User: The target is UPF0125 protein IPMB12_04405 from Orbaceae: MINIEVIYALPEQSYAQTLQVNEGCTIQDAITQSGILQQVHLELPPYAVGIWGRRAQLEDLVKDGDRIEIYRELLDDPKEIRRRRGVMKRK
The starting nanobody, numbered sequentially rather than by an antibody scheme, is: QVQLQESGGGLVQAGGSLRLSCAASGSISSLSALGWYRQAPGKQRELVAVIARGGTNYADSVKGRFTISRDNAKNTVYLQMDSLRPEDTAVYYCNALKLSSSAKNYWGQGTQVTVSS

The two are predicted to dock like this:
């Protein structure tokens, strides 16, 4: 068993769960076991995930002490949005 | 496709125990997670407990007092609630989550738990 934290942070409210999972657990499995998706009605698959502030994939394995972060797909990465669309100022 | 029916709610004194049951109309072995959530008047629905393939998770407010379990042969999930407190008063909902091409939540109608001081 390993200990992890799953977080979904919004500007006015955040949701966090600490939990124990088996070794070999994926990010998707950890998020599912956390219960956060059901609580906030967040739909898969359009959300993005990360570990300690770095982008990750749902299939990646978690390690002991990982902090798994759920991001809103649309607004959580302004650099990625700007890079795709070229909408934001360049400087 | 999955219908959920809760039972076992009621009125109980603080410090008492209750066991909730949730019967599913279909096999629960294909579901990604099963859980209990609760909603007190004027509050948002909140996590109580989840059981998934890899294990369980509990809200901090219920750790050590509540236990989720399941019986796949009976298609039933349980919540054993011990050392009940007045702040545990809420409608308790059974949930099932199926992950496929999209997330699908199934909810029961709820059962009232009232804990008197």
């Amino acid at each position: 068993m390993i200990n992890i934290e799953v977080i979904y942070a919004l500007p006015e409210q955040s949701y966090a769960q600490t939990l124990q999972v088996n070794e070999g657990c994926t990010i998707q499995d950890a998020i599912t076991q956390s219960g956060i998706l059901q609580q906030v009605h967040l739909e898969l698959p359009p959300y993005a995930v990360g570990i300690w502030g770095r982008r990750a994939q749902l299939e990646d394995l978690v390690k002991d002490g990982d902090r798994i972060e759920i991001y809103r797909e649309l607004l959580d990465d302004p650099k990625e949005i700007r890079r795709r669309r070229g909408v934001m100022k360049r400087k | 496709q999955v219908q959920l029916q809760e039972s076992g709610g009621g009125l109980v004194q603080a410090g008492g125990s209750l066991r909730l049951s949730c019967a599913a109309s279909g096999s629960i072995s294909s579901l990604s997670a099963l859980g209990w959530y609760r909603q007190a008047p004027g509050k948002q629905r909140e996590l109580v407990a989840v059981i998934a393939r890899g294990g369980t998770n509990y809200a901090d407010s219920v750790k050590g007092r509540f236990t989720i379990s399941r019986d796949n042969a009976k298609n039933t999930v349980y919540l054993q609630m011990d050392s009940l407190r007045p702040e545990d008063t809420a409608v308790y909902y059974c949930n099932a989550l199926k992950l496929s091409s999209s997330a699908k939540n199934y909810w029961g109608q709820g059962t009232q738990v009232t804990v008197s001081s």
How does it sit?

Reply: Every structure and outcome here is predicted, not measured. CDR2 gathers around target Q33, with binder N57 hydrogen-bonding to target Q17 and the S34 backbone. Framework Y37 and CDR3 residues N95, L97 and N105 meet target Q38, while binder L99 and A103 reach target Q28 and L44. Each step is compared with the template, the best design so far.

User: What do G54→N and G55→S do in CDR2?

Reply: They underperform badly in silico. The glycine backbones hydrogen-bond to target N22 and Q33, whereas the variant has no reliable pose. This turn may need glycine's flexibility at one position or both.

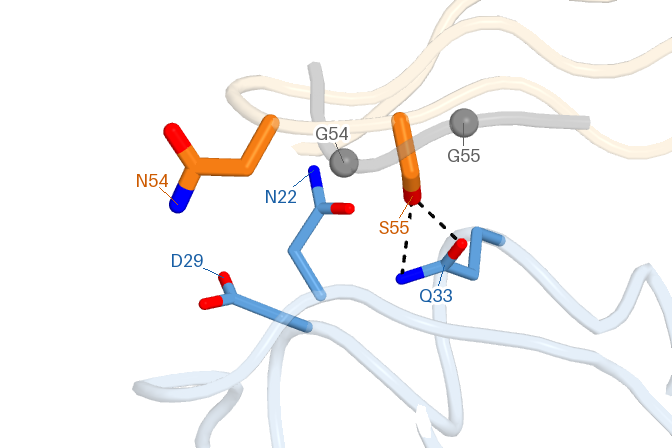
G54→N and G55→S by target N22, D29 and Q33, with old side chains gray, new ones orange and target residues blue. These views use one predicted model apiece and draw its polar contacts as dashes; the discussion ignores those that don't recur across predictions.

User: And G54→S with L99→F in CDR3?

Reply: The pair ranks better and becomes the template. S54 trades the backbone bond to target N22 for a hydrogen bond to Q33 and contact with D29. F99 keeps leucine's contact with target Q28, adds a backbone bond there and reaches target L37 and L58, nonpolar partners suited to a ring. Either replacement could be responsible.

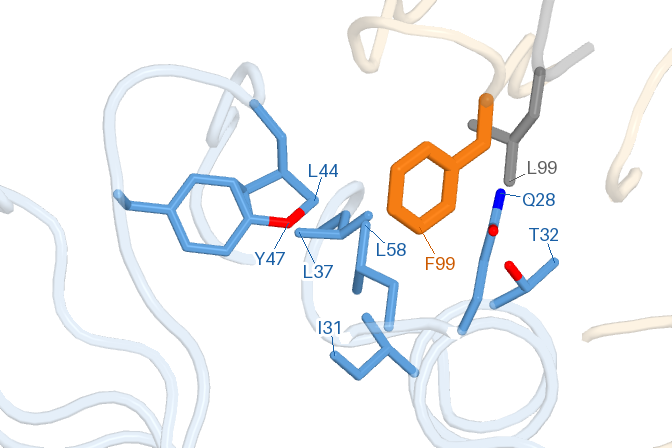
L99→F among target Q28, L37 and L58.

User: G55→Y with S102→A?

Reply: The predicted effect is strongly negative. G55 grazes target Q33 and S102 rests on target P45, but the variant cannot be placed reliably. Tyrosine may crowd the turn.

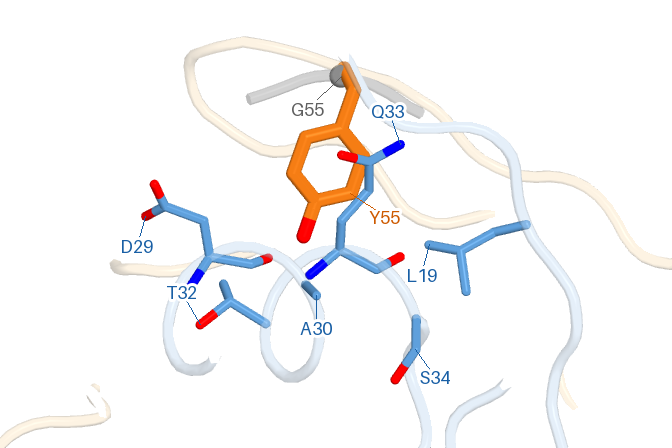
G55→Y overlaid on the earlier pose, near target Q33 and S34.

User: N57→W with L97→S?

Reply: This step comes out far behind in the prediction, without a dependable pose. Tryptophan probably cannot reproduce asparagine's bonds to target Q17 and S34, and serine offers little of leucine's surface against target T32, L37 and Q38.

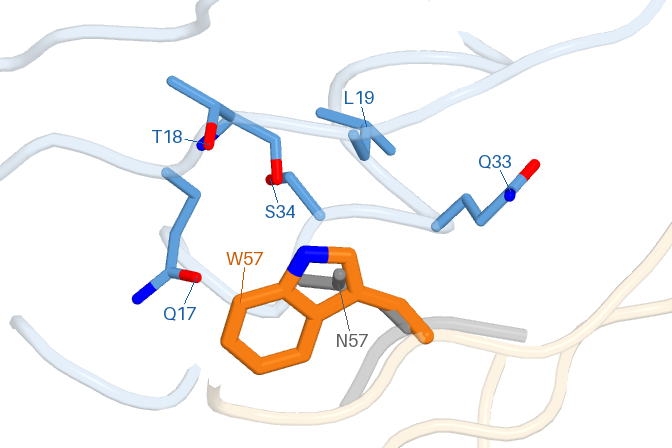
N57→W overlaid on the earlier pose, near target Q17 and S34.

User: S100→G and A103→L, both in CDR3?

Reply: Together they outperform the template in silico and are carried forward. A103 only skims target L37, L42 and E43, while leucine settles against both target leucines, plausibly filling a hydrophobic patch. G100 gives up a faint touch on target Q28, and its share of the gain is unknown.

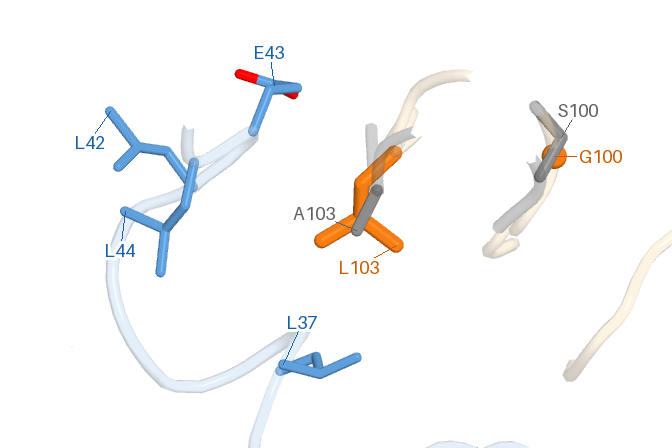
A103→L and S100→G, with target L37, L42, E43 and L44.

User: A33→Y in CDR1 with V50→I in CDR2?

Reply: They rank much worse, and no trustworthy pose emerges. A33 lies close to target T32 and Q38, and V50 already presses on target Q33, so there may be no room for growth.

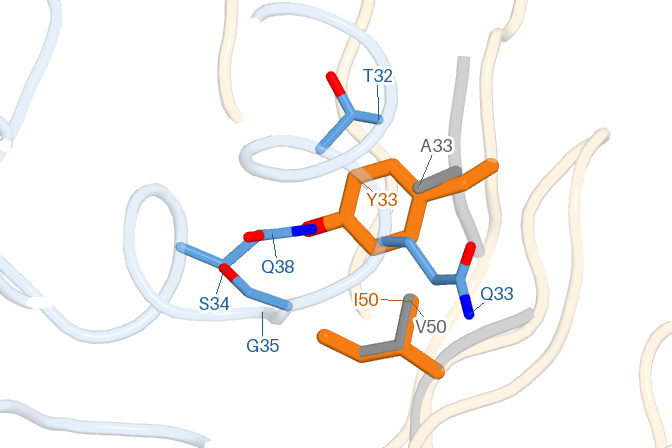
V50→I and A33→Y overlaid on the earlier pose, near target T32, Q33 and Q38.

User: N95→R with L103→Y?

Reply: The variant falls far behind in the prediction, with its placement unresolved. A long, charged residue replaces the compact amide against target Q38, and a rigid ring replaces leucine against target L37 and L42. Either might fit poorly.

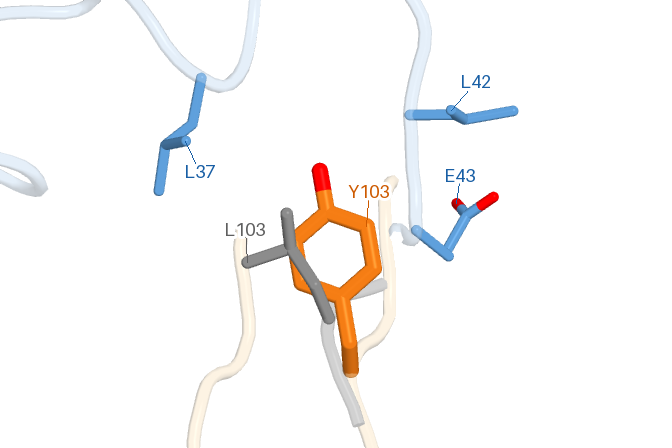
L103→Y overlaid on the earlier pose, near target L37 and L42.

User: A52→R with L103→F?

Reply: In silico this underperforms heavily, giving no credible pose. Phenylalanine stays hydrophobic but may be the wrong shape for target L37 and L42. Arginine also adds considerable bulk where alanine touches target Q33.

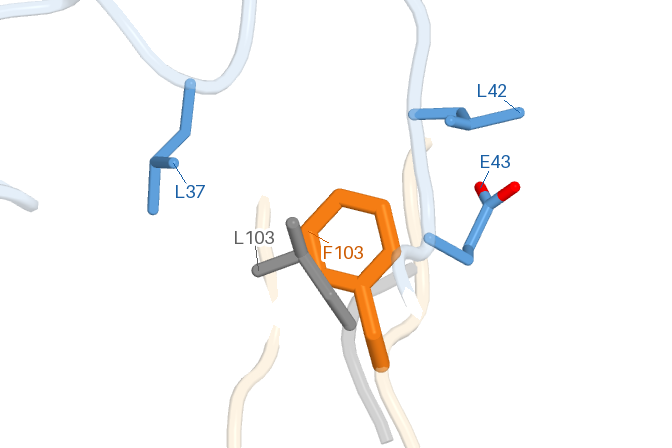
L103→F overlaid on the earlier pose, near target L37 and L42.

User: A52→Q with L103→Y?

Reply: Again the predicted effect is sharply negative and the pose uncertain. The same contacts, on target Q33, L37 and L42, are at stake. Aromatics at 103 now look suspect, though each comes with another replacement.

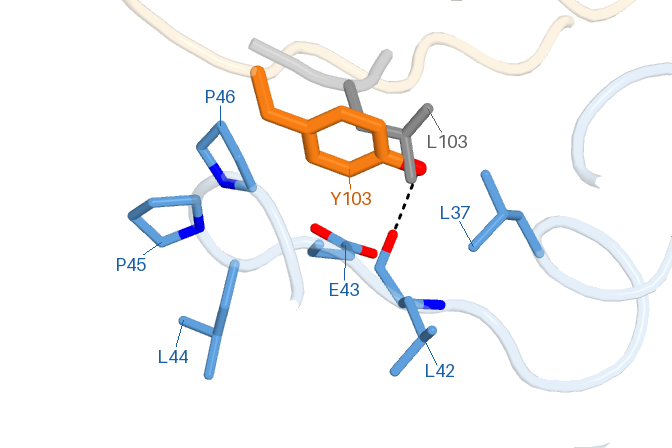
L103→Y with target L37, L42 and P45.

User: Y58→K in CDR2 with N95→L?

Reply: That ranks worse. Binder position 58 still just brushes target Q17, and L95 lies against target Q38 as asparagine does. Binder N105 even gains a hydrogen bond to Q38, so the contacts do not explain the drop.

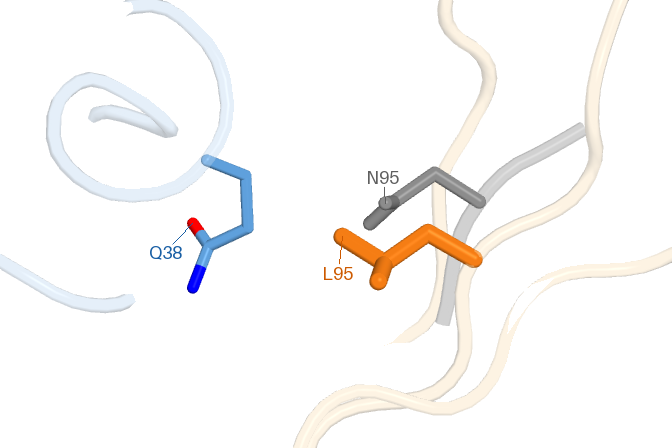
N95→L beside target Q38.

User: V50→Y with N57→H?

Reply: They come out well behind in the prediction. Y50 extends from target Q33 to T32, while H57 keeps contact with Q33 but lacks the bonds to Q17 and S34. The pose shifts, and framework Y37 and L47 lose contacts with target G35, Q39 and Q17. New bonds elsewhere apparently do not compensate.

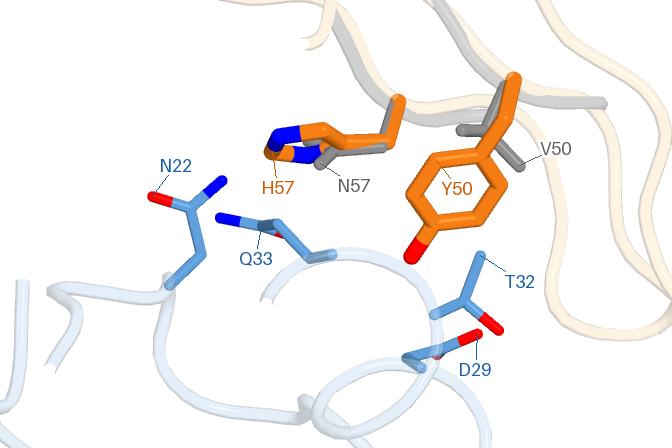
N57→H and V50→Y near target T32 and Q33, with the old binder overlaid on the new pose.

User: S32→L in CDR1 with S54→T?

Reply: The predicted effect is negative. L32, like serine, hardly reaches target T32, and T54 keeps the bond to target Q33 while adding contact with D29. Binder F99, however, loses target Q28 and L37, which may be the cost.

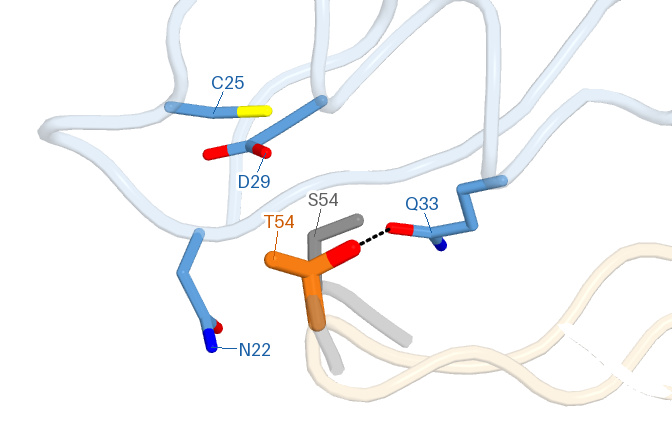
S54→T by target D29 and Q33.

User: V50→S with Y58→L?

Reply: This ranks far worse. S50 exchanges packing on target Q33 for a hydrogen bond to its backbone, and L58 loses tyrosine's light touch on target Q17. Since larger residues at 50 also appear in poor variants, valine may be a close fit.

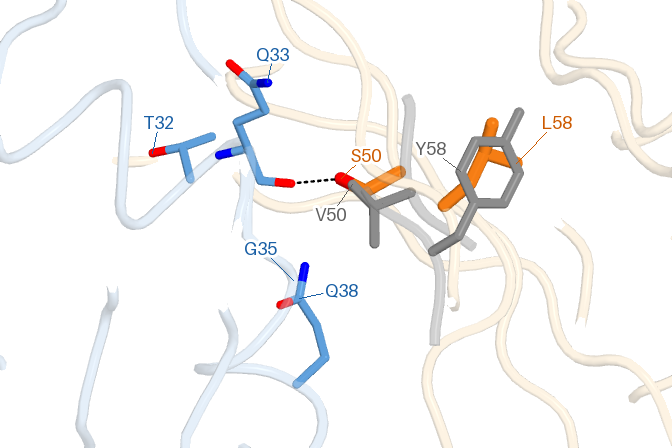
V50→S and Y58→L, with target T32, Q33, G35 and Q38.

User: G55→H with Y58→W?

Reply: They underperform by a wide margin in silico, with no convincing pose. The template's G55 backbone bonds to target Q33, and Y58 only grazes target Q17. Another side chain at 55 accompanying a steep loss suggests the turn needs glycine.

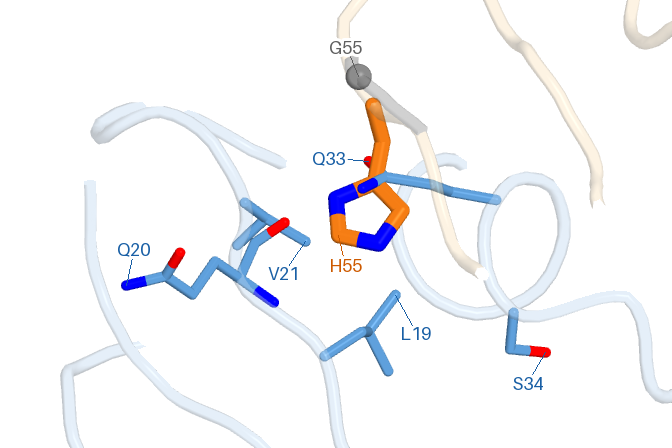
G55→H overlaid on the earlier pose, near target L19, Q20 and Q33.

User: S54→N with L103→R?

Reply: The pair comes out behind in the prediction. N54 bonds to target D29 instead of Q33. R103 leaves target L37 and L42 for P45, as might be expected of a charged residue beside a hydrophobic patch. Binder F99 also loses target L37.

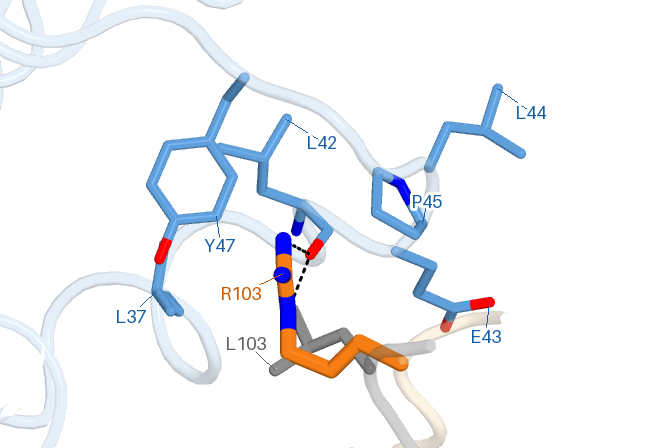
L103→R near target L37, L42 and P45.

User: S32→D with S101→V in CDR3?

Reply: The predicted effect is positive, making this the template. S101 has no steady partner, whereas valine meets target M88, a natural nonpolar match. D32 still only skims target T32, and binder L97 and F99 gain contact with target L37 and T32, respectively. Valine offers the more visible explanation, but it is not isolated.

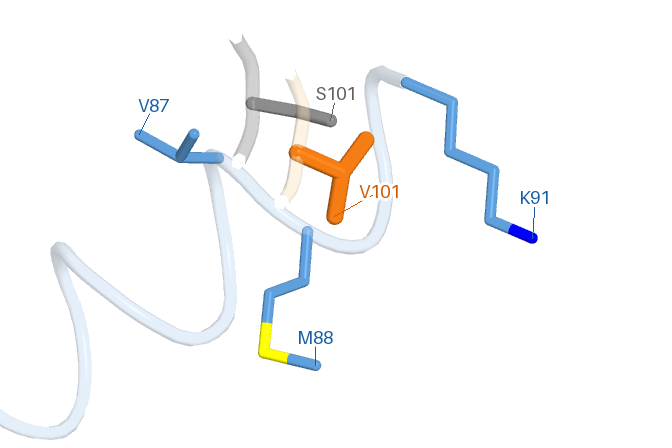
S101→V by target V87, M88 and K91, with the old binder overlaid on the new pose.

User: S54→T with V101→Y?

Reply: That ranks worse. T54 retains serine's contacts with target D29 and Q33, but Y101 abandons target M88 and scarcely reaches P45. Binder L103 loses a backbone bond to target E43, and L97 and F99 shed contacts too, so the ring may unsettle CDR3.

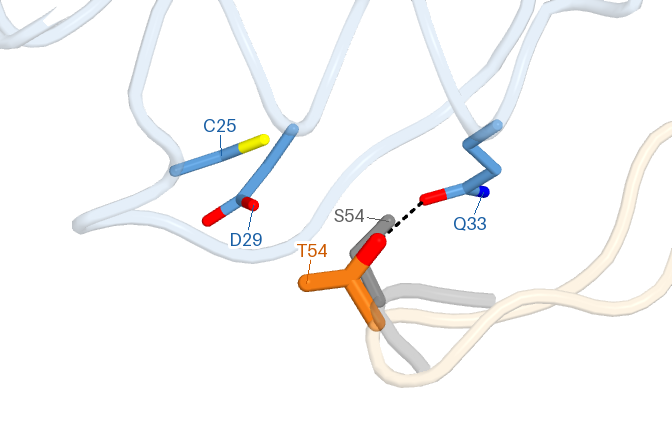
S54→T by target C25, D29 and Q33.

User: G55→I with F99→Y?

Reply: The variant underperforms severely in silico. I55 goes beyond glycine's light touch on target Q33 to press on D29, T32 and Q33, and Y99 adds hydrogen bonds to target T32 while losing P45. Yet the pose moves, and framework Y37 and L47 again lose target G35, Q39 and Q17. Local gains seem to cost the overall fit.

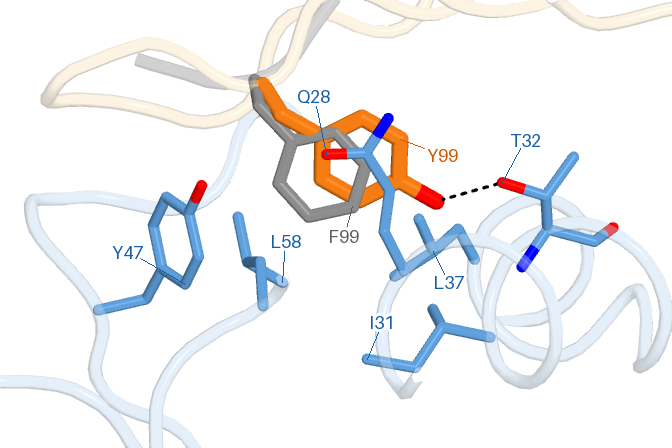
F99→Y near target Q28, T32 and L37, with the old binder overlaid on the new pose.

User: Which design is best overall?

Reply: The one carrying S32→D, G54→S, L99→F, S100→G, S101→V and A103→L. It ranks far better than the start, with a confidently predicted interface: QVQLQESGGGLVQAGGSLRLSCAASGSISSLDALGWYRQAPGKQRELVAVIARSGTNYADSVKGRFTISRDNAKNTVYLQMDSLRPEDTAVYYCNALKFGVSLKNYWGQGTQVTVSS

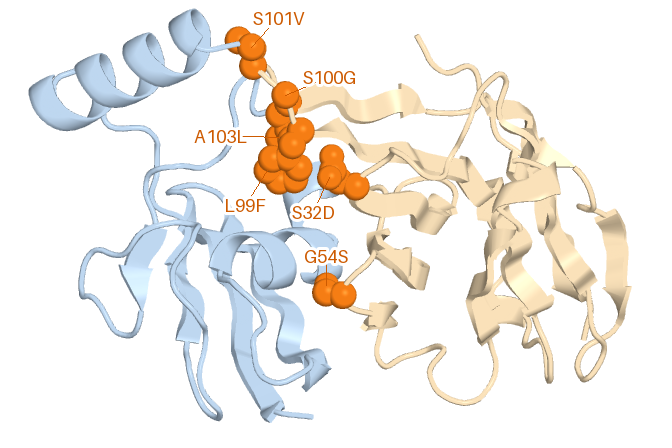
The final complex, with the target pale blue, the binder pale orange and side chains that differ from the start as orange spheres.

User: What does this target want from a binder?

Reply: The predictions favor a compact CDR2 around target Q33: valine at 50, alanine at 52, serine at 54, glycine at 55, and asparagine at 57 bonding to target Q17 and S34. They also favor keeping binder Y37, N95, L97 and N105 against target Q38.

In CDR3 they favor fitted hydrophobic side chains: phenylalanine at 99 against target Q28, T32, L37 and P45, valine at 101 against M88, and leucine at 103 against L37, L42 and L44.

They disfavor any side chain tried at 55, bulk at 50, 52 or 57, aromatics or arginine at 103, tyrosine at 101, and new contacts that pull the framework out of place. Because replacements come in pairs, each single-position preference remains an inference.